Minibinder edits against a winged helix-turn-helix domain-containing protein

The target was a winged helix-turn-helix domain-containing protein from Pseudomonadota.

Target sequence: MTARLRYQVRIMLDDKIALGPGKASLLEAIGRHGSISAAAREMGMSYTRAWALVDAMNRCFRQPLVLTVTGGKRGGGAEVSEAGYEVLRQYRAMEAAADGALEGLFDAMRPSLRDRPDLPEESSR

Starting binder sequence: SDAYLQELFARMSEYMTFEEIERAFDQFVRERMGPDVDVEDLSDEAKESFMRRFLEQFARDYGSGAFD

In silico complex, binder last:
Amino acid sequence: MTARLRYQVRIMLDDKIALGPGKASLLEAIGRHGSISAAAREMGMSYTRAWALVDAMNRCFRQPLVLTVTGGKRGGGAEVSEAGYEVLRQYRAMEAAADGALEGLFDAMRPSLRDRPDLPEESSR
Amino acid sequence: SDAYLQELFARMSEYMTFEEIERAFDQFVRERMGPDVDVEDLSDEAKESFMRRFLEQFARDYGSGAFD
């Protein structure tokens, strides 16, 4: 019922999305789990898709954001690099700054919005 | 290095689309575990082990010119 503002921050390098909400969430999930596979499962994406997203991020940043562990300690694993945590912090700071900057502007628009969409009088079943 | 497997994946993705990689990885797993295996049902450890082995086999095969 209440109107809300929705937007997304996407960092572009040429025609590639270097970082956006999905990639940022994947980084956070990798940091929590120490595993690309567990992070992918949490996010409801295939394991191979998660690898492709990590690859896409690493192609856009001067330092790799995700590091993979070779060898068989736990059958492998992953961690977010120091650069990855810094980039993630900066990205979330951008979101917070945008939220703050937009809040008053959106509030000014609220009186112009209906409480709900004006829909046809014929109701659906 | 800490980025070794990522570097292998990056090299593979220069020659294969995501869809081709996904199919090749699925096939690599099924050849070793059986034709009815769904990769997503494997344990985290198994997925990670197969991805490492898959990428290492790709790197070896690429060096031999096997990707025609």

Every structure and every effect on binding described here came from computation, not from experiment.

The first variant changed F to I at position 9, in the binder's first helix, and ranked worse than the start. F9 had rested against target W51, A52 and D55. The variant could not be placed reliably, but a smaller, branched side chain probably covered that surface less well than the flat ring.

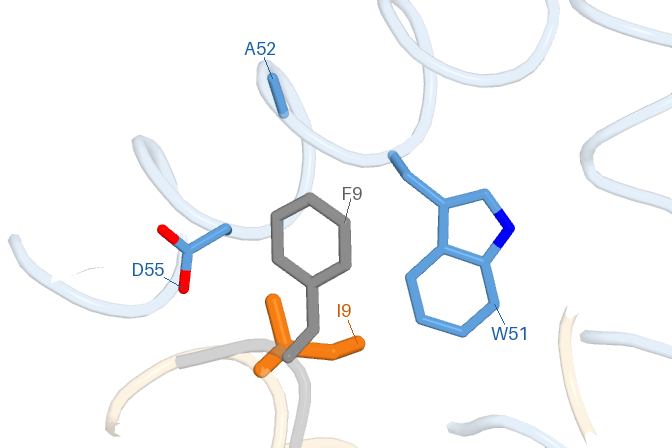
F to I at position 9, overlaid on the earlier pose, with the old side chain gray, the new one orange and target W51, A52 and D55 blue. These views use one predicted model apiece and draw its polar contacts as dashes; the description keeps to bonds found in a majority of the models.

Changing K to I at position 47, in the third helix, was predicted to diminish binding. Despite sitting near the like charge of target R41, the lysine had hydrogen-bonded to target S37 and touched target Y47. Isoleucine cannot make that side-chain bond, a possible cause, though its own pose was uncertain.

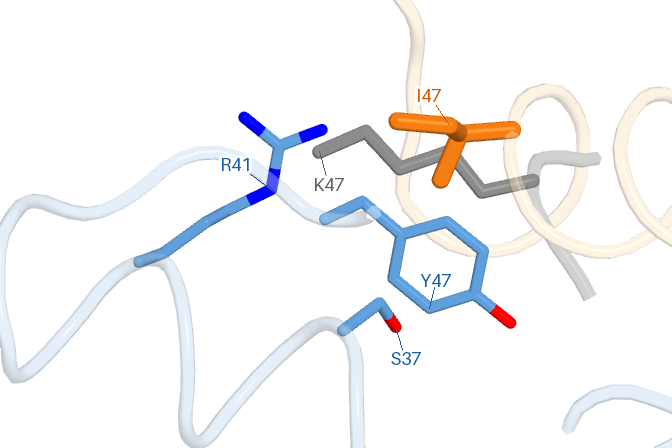
K to I at position 47, with target S37, R41 and Y47.

Q to F at position 6, in the first helix, was predicted to stabilize the complex greatly. Glutamine had bonded to the backbone of target V66 and touched T68. The ring gave up that bond and settled among target I36, W51, V54, V66, L67 and T68, while binder S1 gained contacts with target V69 and E79. Covering this largely hydrophobic patch apparently outweighed the lost bond, and the variant became the best design so far.

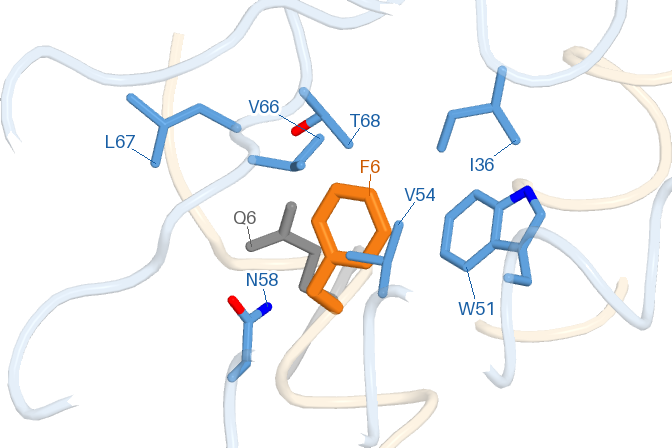
Q to F at position 6, with target I36, W51, V54, V66, L67 and T68.

With D to P at position 44, early in the third helix, the design ranked far worse. Proline still touched target S37 but lost the aspartate's hydrogen bond to it and the salt bridge to target R41. Binder E48 also lost its bond to target S35. These uncompensated polar losses likely explained the drop.

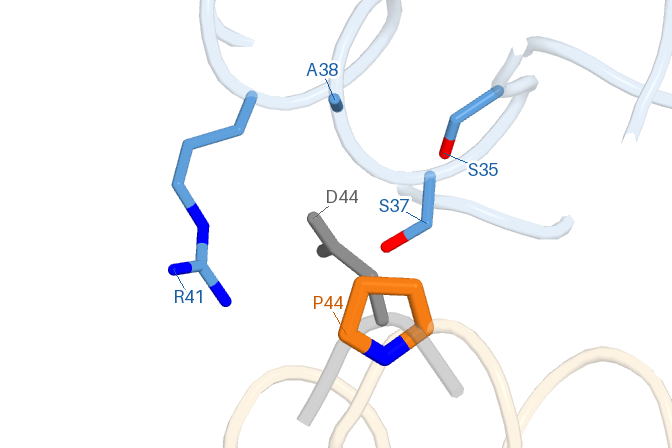
D to P at position 44, with target S35, S37, A38 and R41.

M to V at position 51 was predicted to destabilize the complex sharply. Both side chains reached target Y47 and W51 from the third helix, and the only noted loss was a bond from binder D2 to target T68. Perhaps the long, flexible methionine fitted the rings more closely.

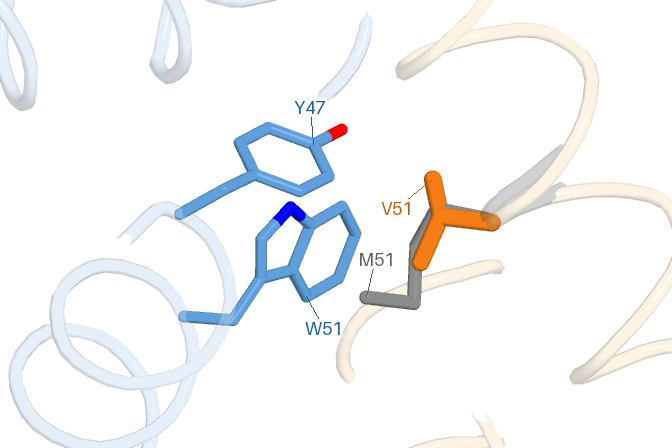
M to V at position 51, with target Y47 and W51.

The next variant, F to N at position 25 in the second helix, ranked much worse. F25 had leaned on target Y47. No dependable pose emerged for the variant, but a small polar amide was presumably a poor substitute for contact between aromatic rings.

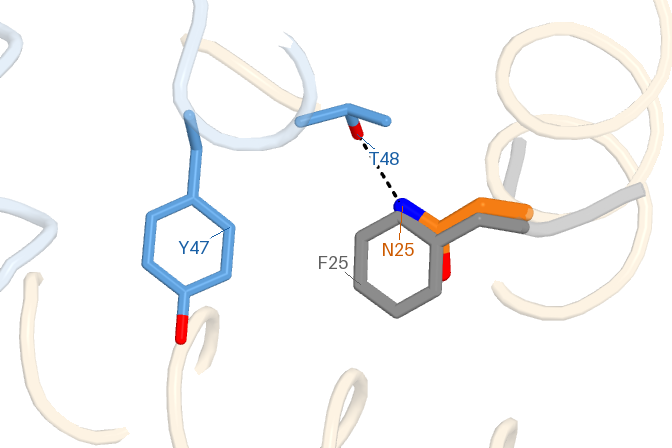
F to N at position 25, with target Y47 and T48.

A to K at position 3 was predicted to diminish binding. Either residue touched target P64. Nearby, binder D2 gained contact with target L67 while binder S1 lost target V69 and E79, so the cost may have come from a shift at the binder's N-terminus.

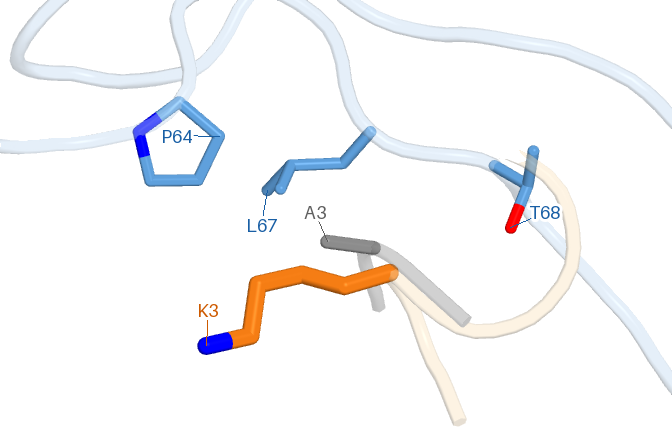
A to K at position 3, with target P64, L67 and T68.

D to G at position 2, in the N-terminal loop, was predicted to boost binding. The backbone hydrogen bonds to target T68 survived, while the side-chain bond and binder S1's contacts with target V69 and E79 disappeared. Those losses did not explain the gain, although glycine's flexibility may have eased the backbone pairing. G2 joined F6 in the best design so far.

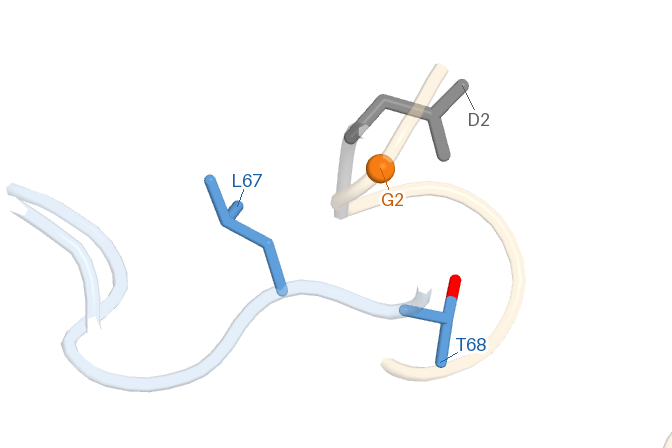
D to G at position 2, with target L67 and T68.

Swapping L to D at position 55, in the third helix, ranked far worse. Leucine had lain against target W51. The variant's placement was unreliable, but a carboxylate is costly to strip of water and probably suited that ring poorly.

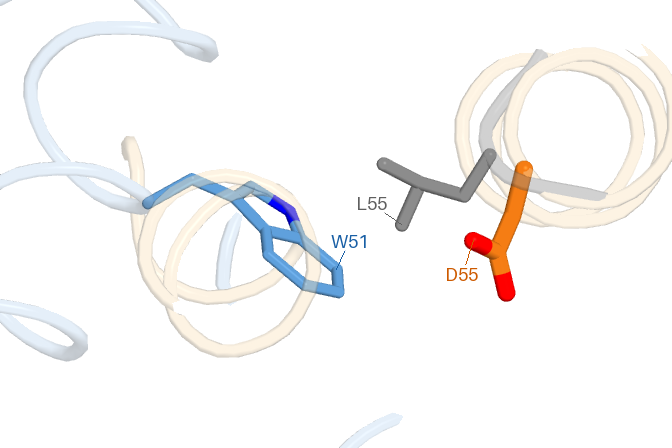
L to D at position 55, overlaid on the earlier pose, with target W51.

L to V at position 5 was predicted to diminish binding substantially. Both residues touched target W51 and T68, so the contacts offered no explanation. Valine's shorter reach or weaker preference for helices may have mattered.

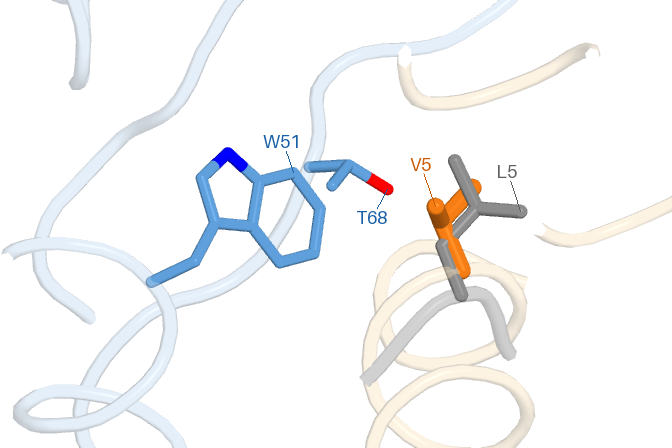
L to V at position 5, with target W51 and T68.

One variant combined A to P at position 10, E to F at position 40, E to V at position 48 and R to N at position 52, and it ranked far worse. Binder A10's backbone had bonded to target R59, and binder E40 had touched target S46 and bonded to the backbone of Y47. The other two had only grazed the target. A proline within the first helix and the loss of E40's carboxylate were plausible culprits, but there was no trustworthy pose and no edit was isolated.

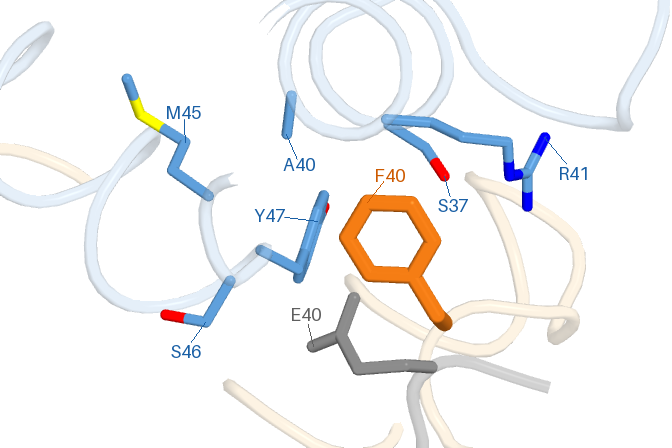
E to F at position 40, with target R41, S46 and Y47 among the surrounding residues.

Together, L to Y at position 5, F to I at position 6, A to H at position 10 and K to V at position 47 were predicted to destabilize the complex greatly. On the target, Y5 no longer reached T68, I6 missed I36, and V47 made no bond to S37. Binder S13 and E40 also lost contacts. New hydrogen bonds, including those from binder H10 to target D55 and R59, apparently could not compensate, though the blame could not be assigned to one edit.

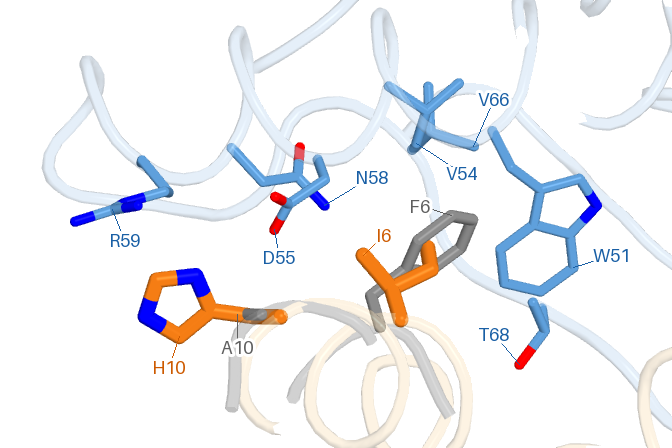
F to I at position 6 and A to H at position 10, with target W51, V54, D55, R59, V66 and T68.

Another combination, A to T at position 3, A to S at position 10, D to P at position 44 and E to D at position 48, ranked better. T3 rested on target P64, and S10 bonded to target R59. Where E48 had only brushed target Y47, D48 bonded to it through both side chain and backbone. The backbones of binder E40 and K47 gained bonds to target R41 and Y47, respectively. P44 gave up salt bridges to target R41 and R74 and had ranked far worse alone, so the new bonds may have offset its cost. All four edits were carried forward, with none individually credited.

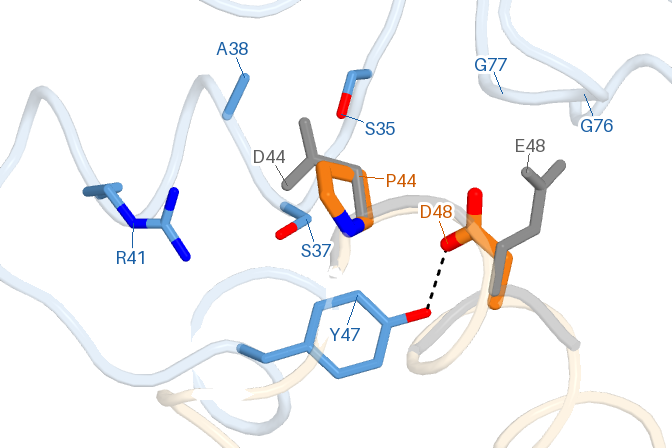
D to P at position 44 and E to D at position 48, with target S37, R41 and Y47.

Against this new best design so far, E to R at position 56 was predicted to diminish binding markedly. Neither residue held a steady target contact, yet binder P44 lost touch with target S37 and binder D48 lost its backbone bond to target Y47. The charge reversal may have disturbed the third helix's position indirectly.

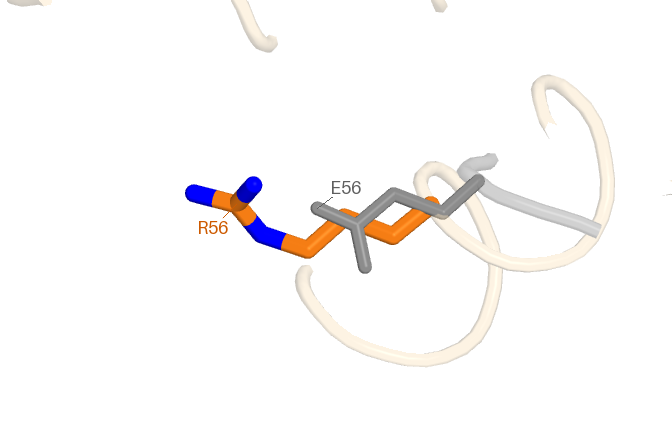
E to R at position 56, with no target residue close enough to draw.

A variant carrying D to T at position 26, S to P at position 43, E to D at position 45 and A to G at position 59 ranked worse. Only position 45 skimmed the target, near R74, before and after. Binder D48's backbone bond to target Y47 was lost, suggesting an indirect effect that could not be traced to one edit.

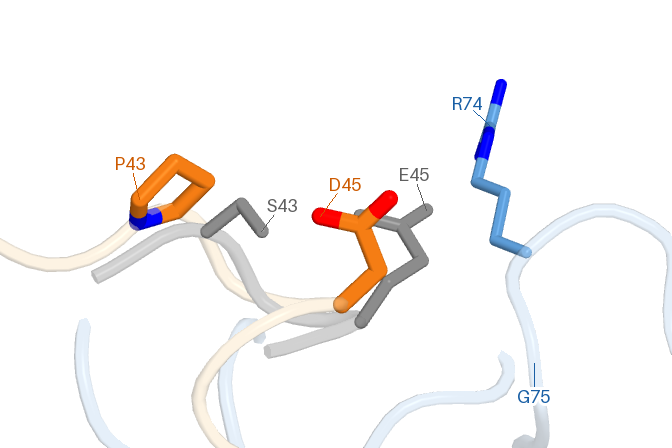
E to D at position 45 and S to P at position 43, with target R74 and G75.

M to Y at position 51 was predicted to destabilize the complex severely. Methionine had fitted against target Y47 and W51, whereas the tyrosine variant had no reliable pose. Since valine had also fared badly, the site seemed to favor a flexible chain over either a short branch or a bulky ring.

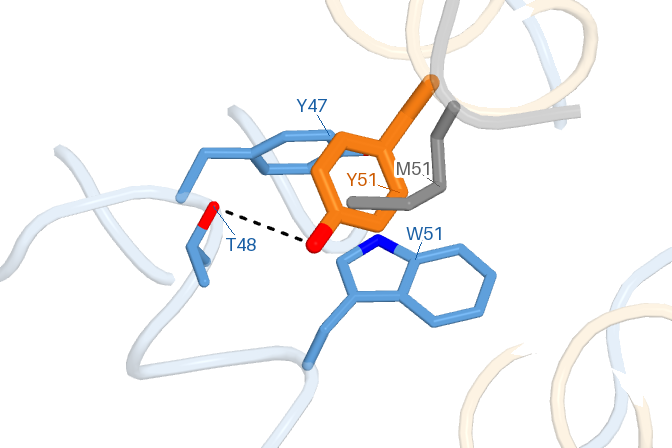
M to Y at position 51, with target Y47, T48 and W51.

S to A at position 49 left the ranking essentially unchanged. Neither side chain engaged the target steadily, and serine was retained.

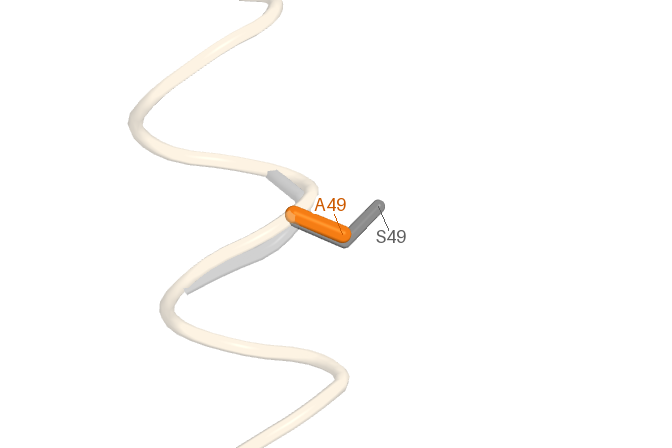
S to A at position 49, with no target residue close enough to draw.

K to L at position 47 ranked worse. Leucine touched target S37 and Y47 and kept the backbone bond to Y47, but lost the hydrogen bond to S37. Binder P44 and D48 also lost contacts, although binder L42 gained a backbone bond to target R41. As with isoleucine, lysine's polar tip seemed worth more than relief from the nearby like charge.

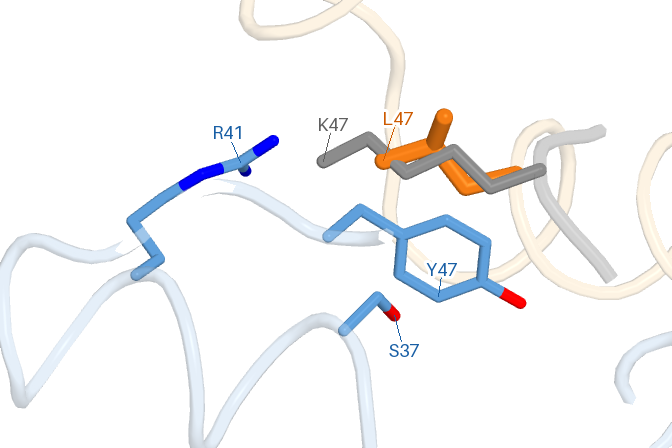
K to L at position 47, with target S37, R41 and Y47.

The overall best design carried G2, T3, F6, S10, P44 and D48. It ranked far better than the start and had a confidently predicted interface.

Final binder sequence: SGTYLFELFSRMSEYMTFEEIERAFDQFVRERMGPDVDVEDLSPEAKDSFMRRFLEQFARDYGSGAFD

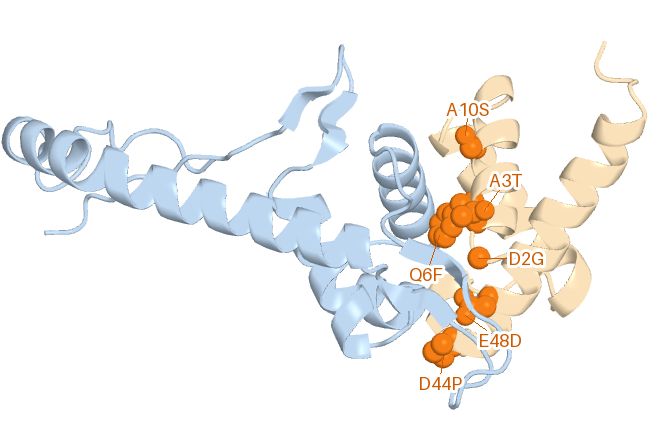
The whole final complex, with the target pale blue, the binder pale orange and side chains that differ from the start as orange spheres.

Overall, the predictions favored close hydrophobic coverage of target W51, Y47 and their surroundings. The clearest gain came from an aromatic ring at binder position 6, in the patch lined by target I36, W51, V54 and V66 to T68. On the binder, they also favored phenylalanine at 9 and 25, leucine at 5 and 55, and flexible methionine at 51.

Around that core, they favored glycine at binder position 2, pairing through its backbone with target T68, and lysine at 47, bonding to target S37. Binder S10 and D48 supplied short polar partners for target R59 and Y47, though they were supported only as part of a combination. The predictions argued against smaller or polar replacements in the core, tyrosine at 51, aliphatic residues at 47, lysine at 3, arginine at 56, and giving up binder D44's polar contacts without compensating bonds.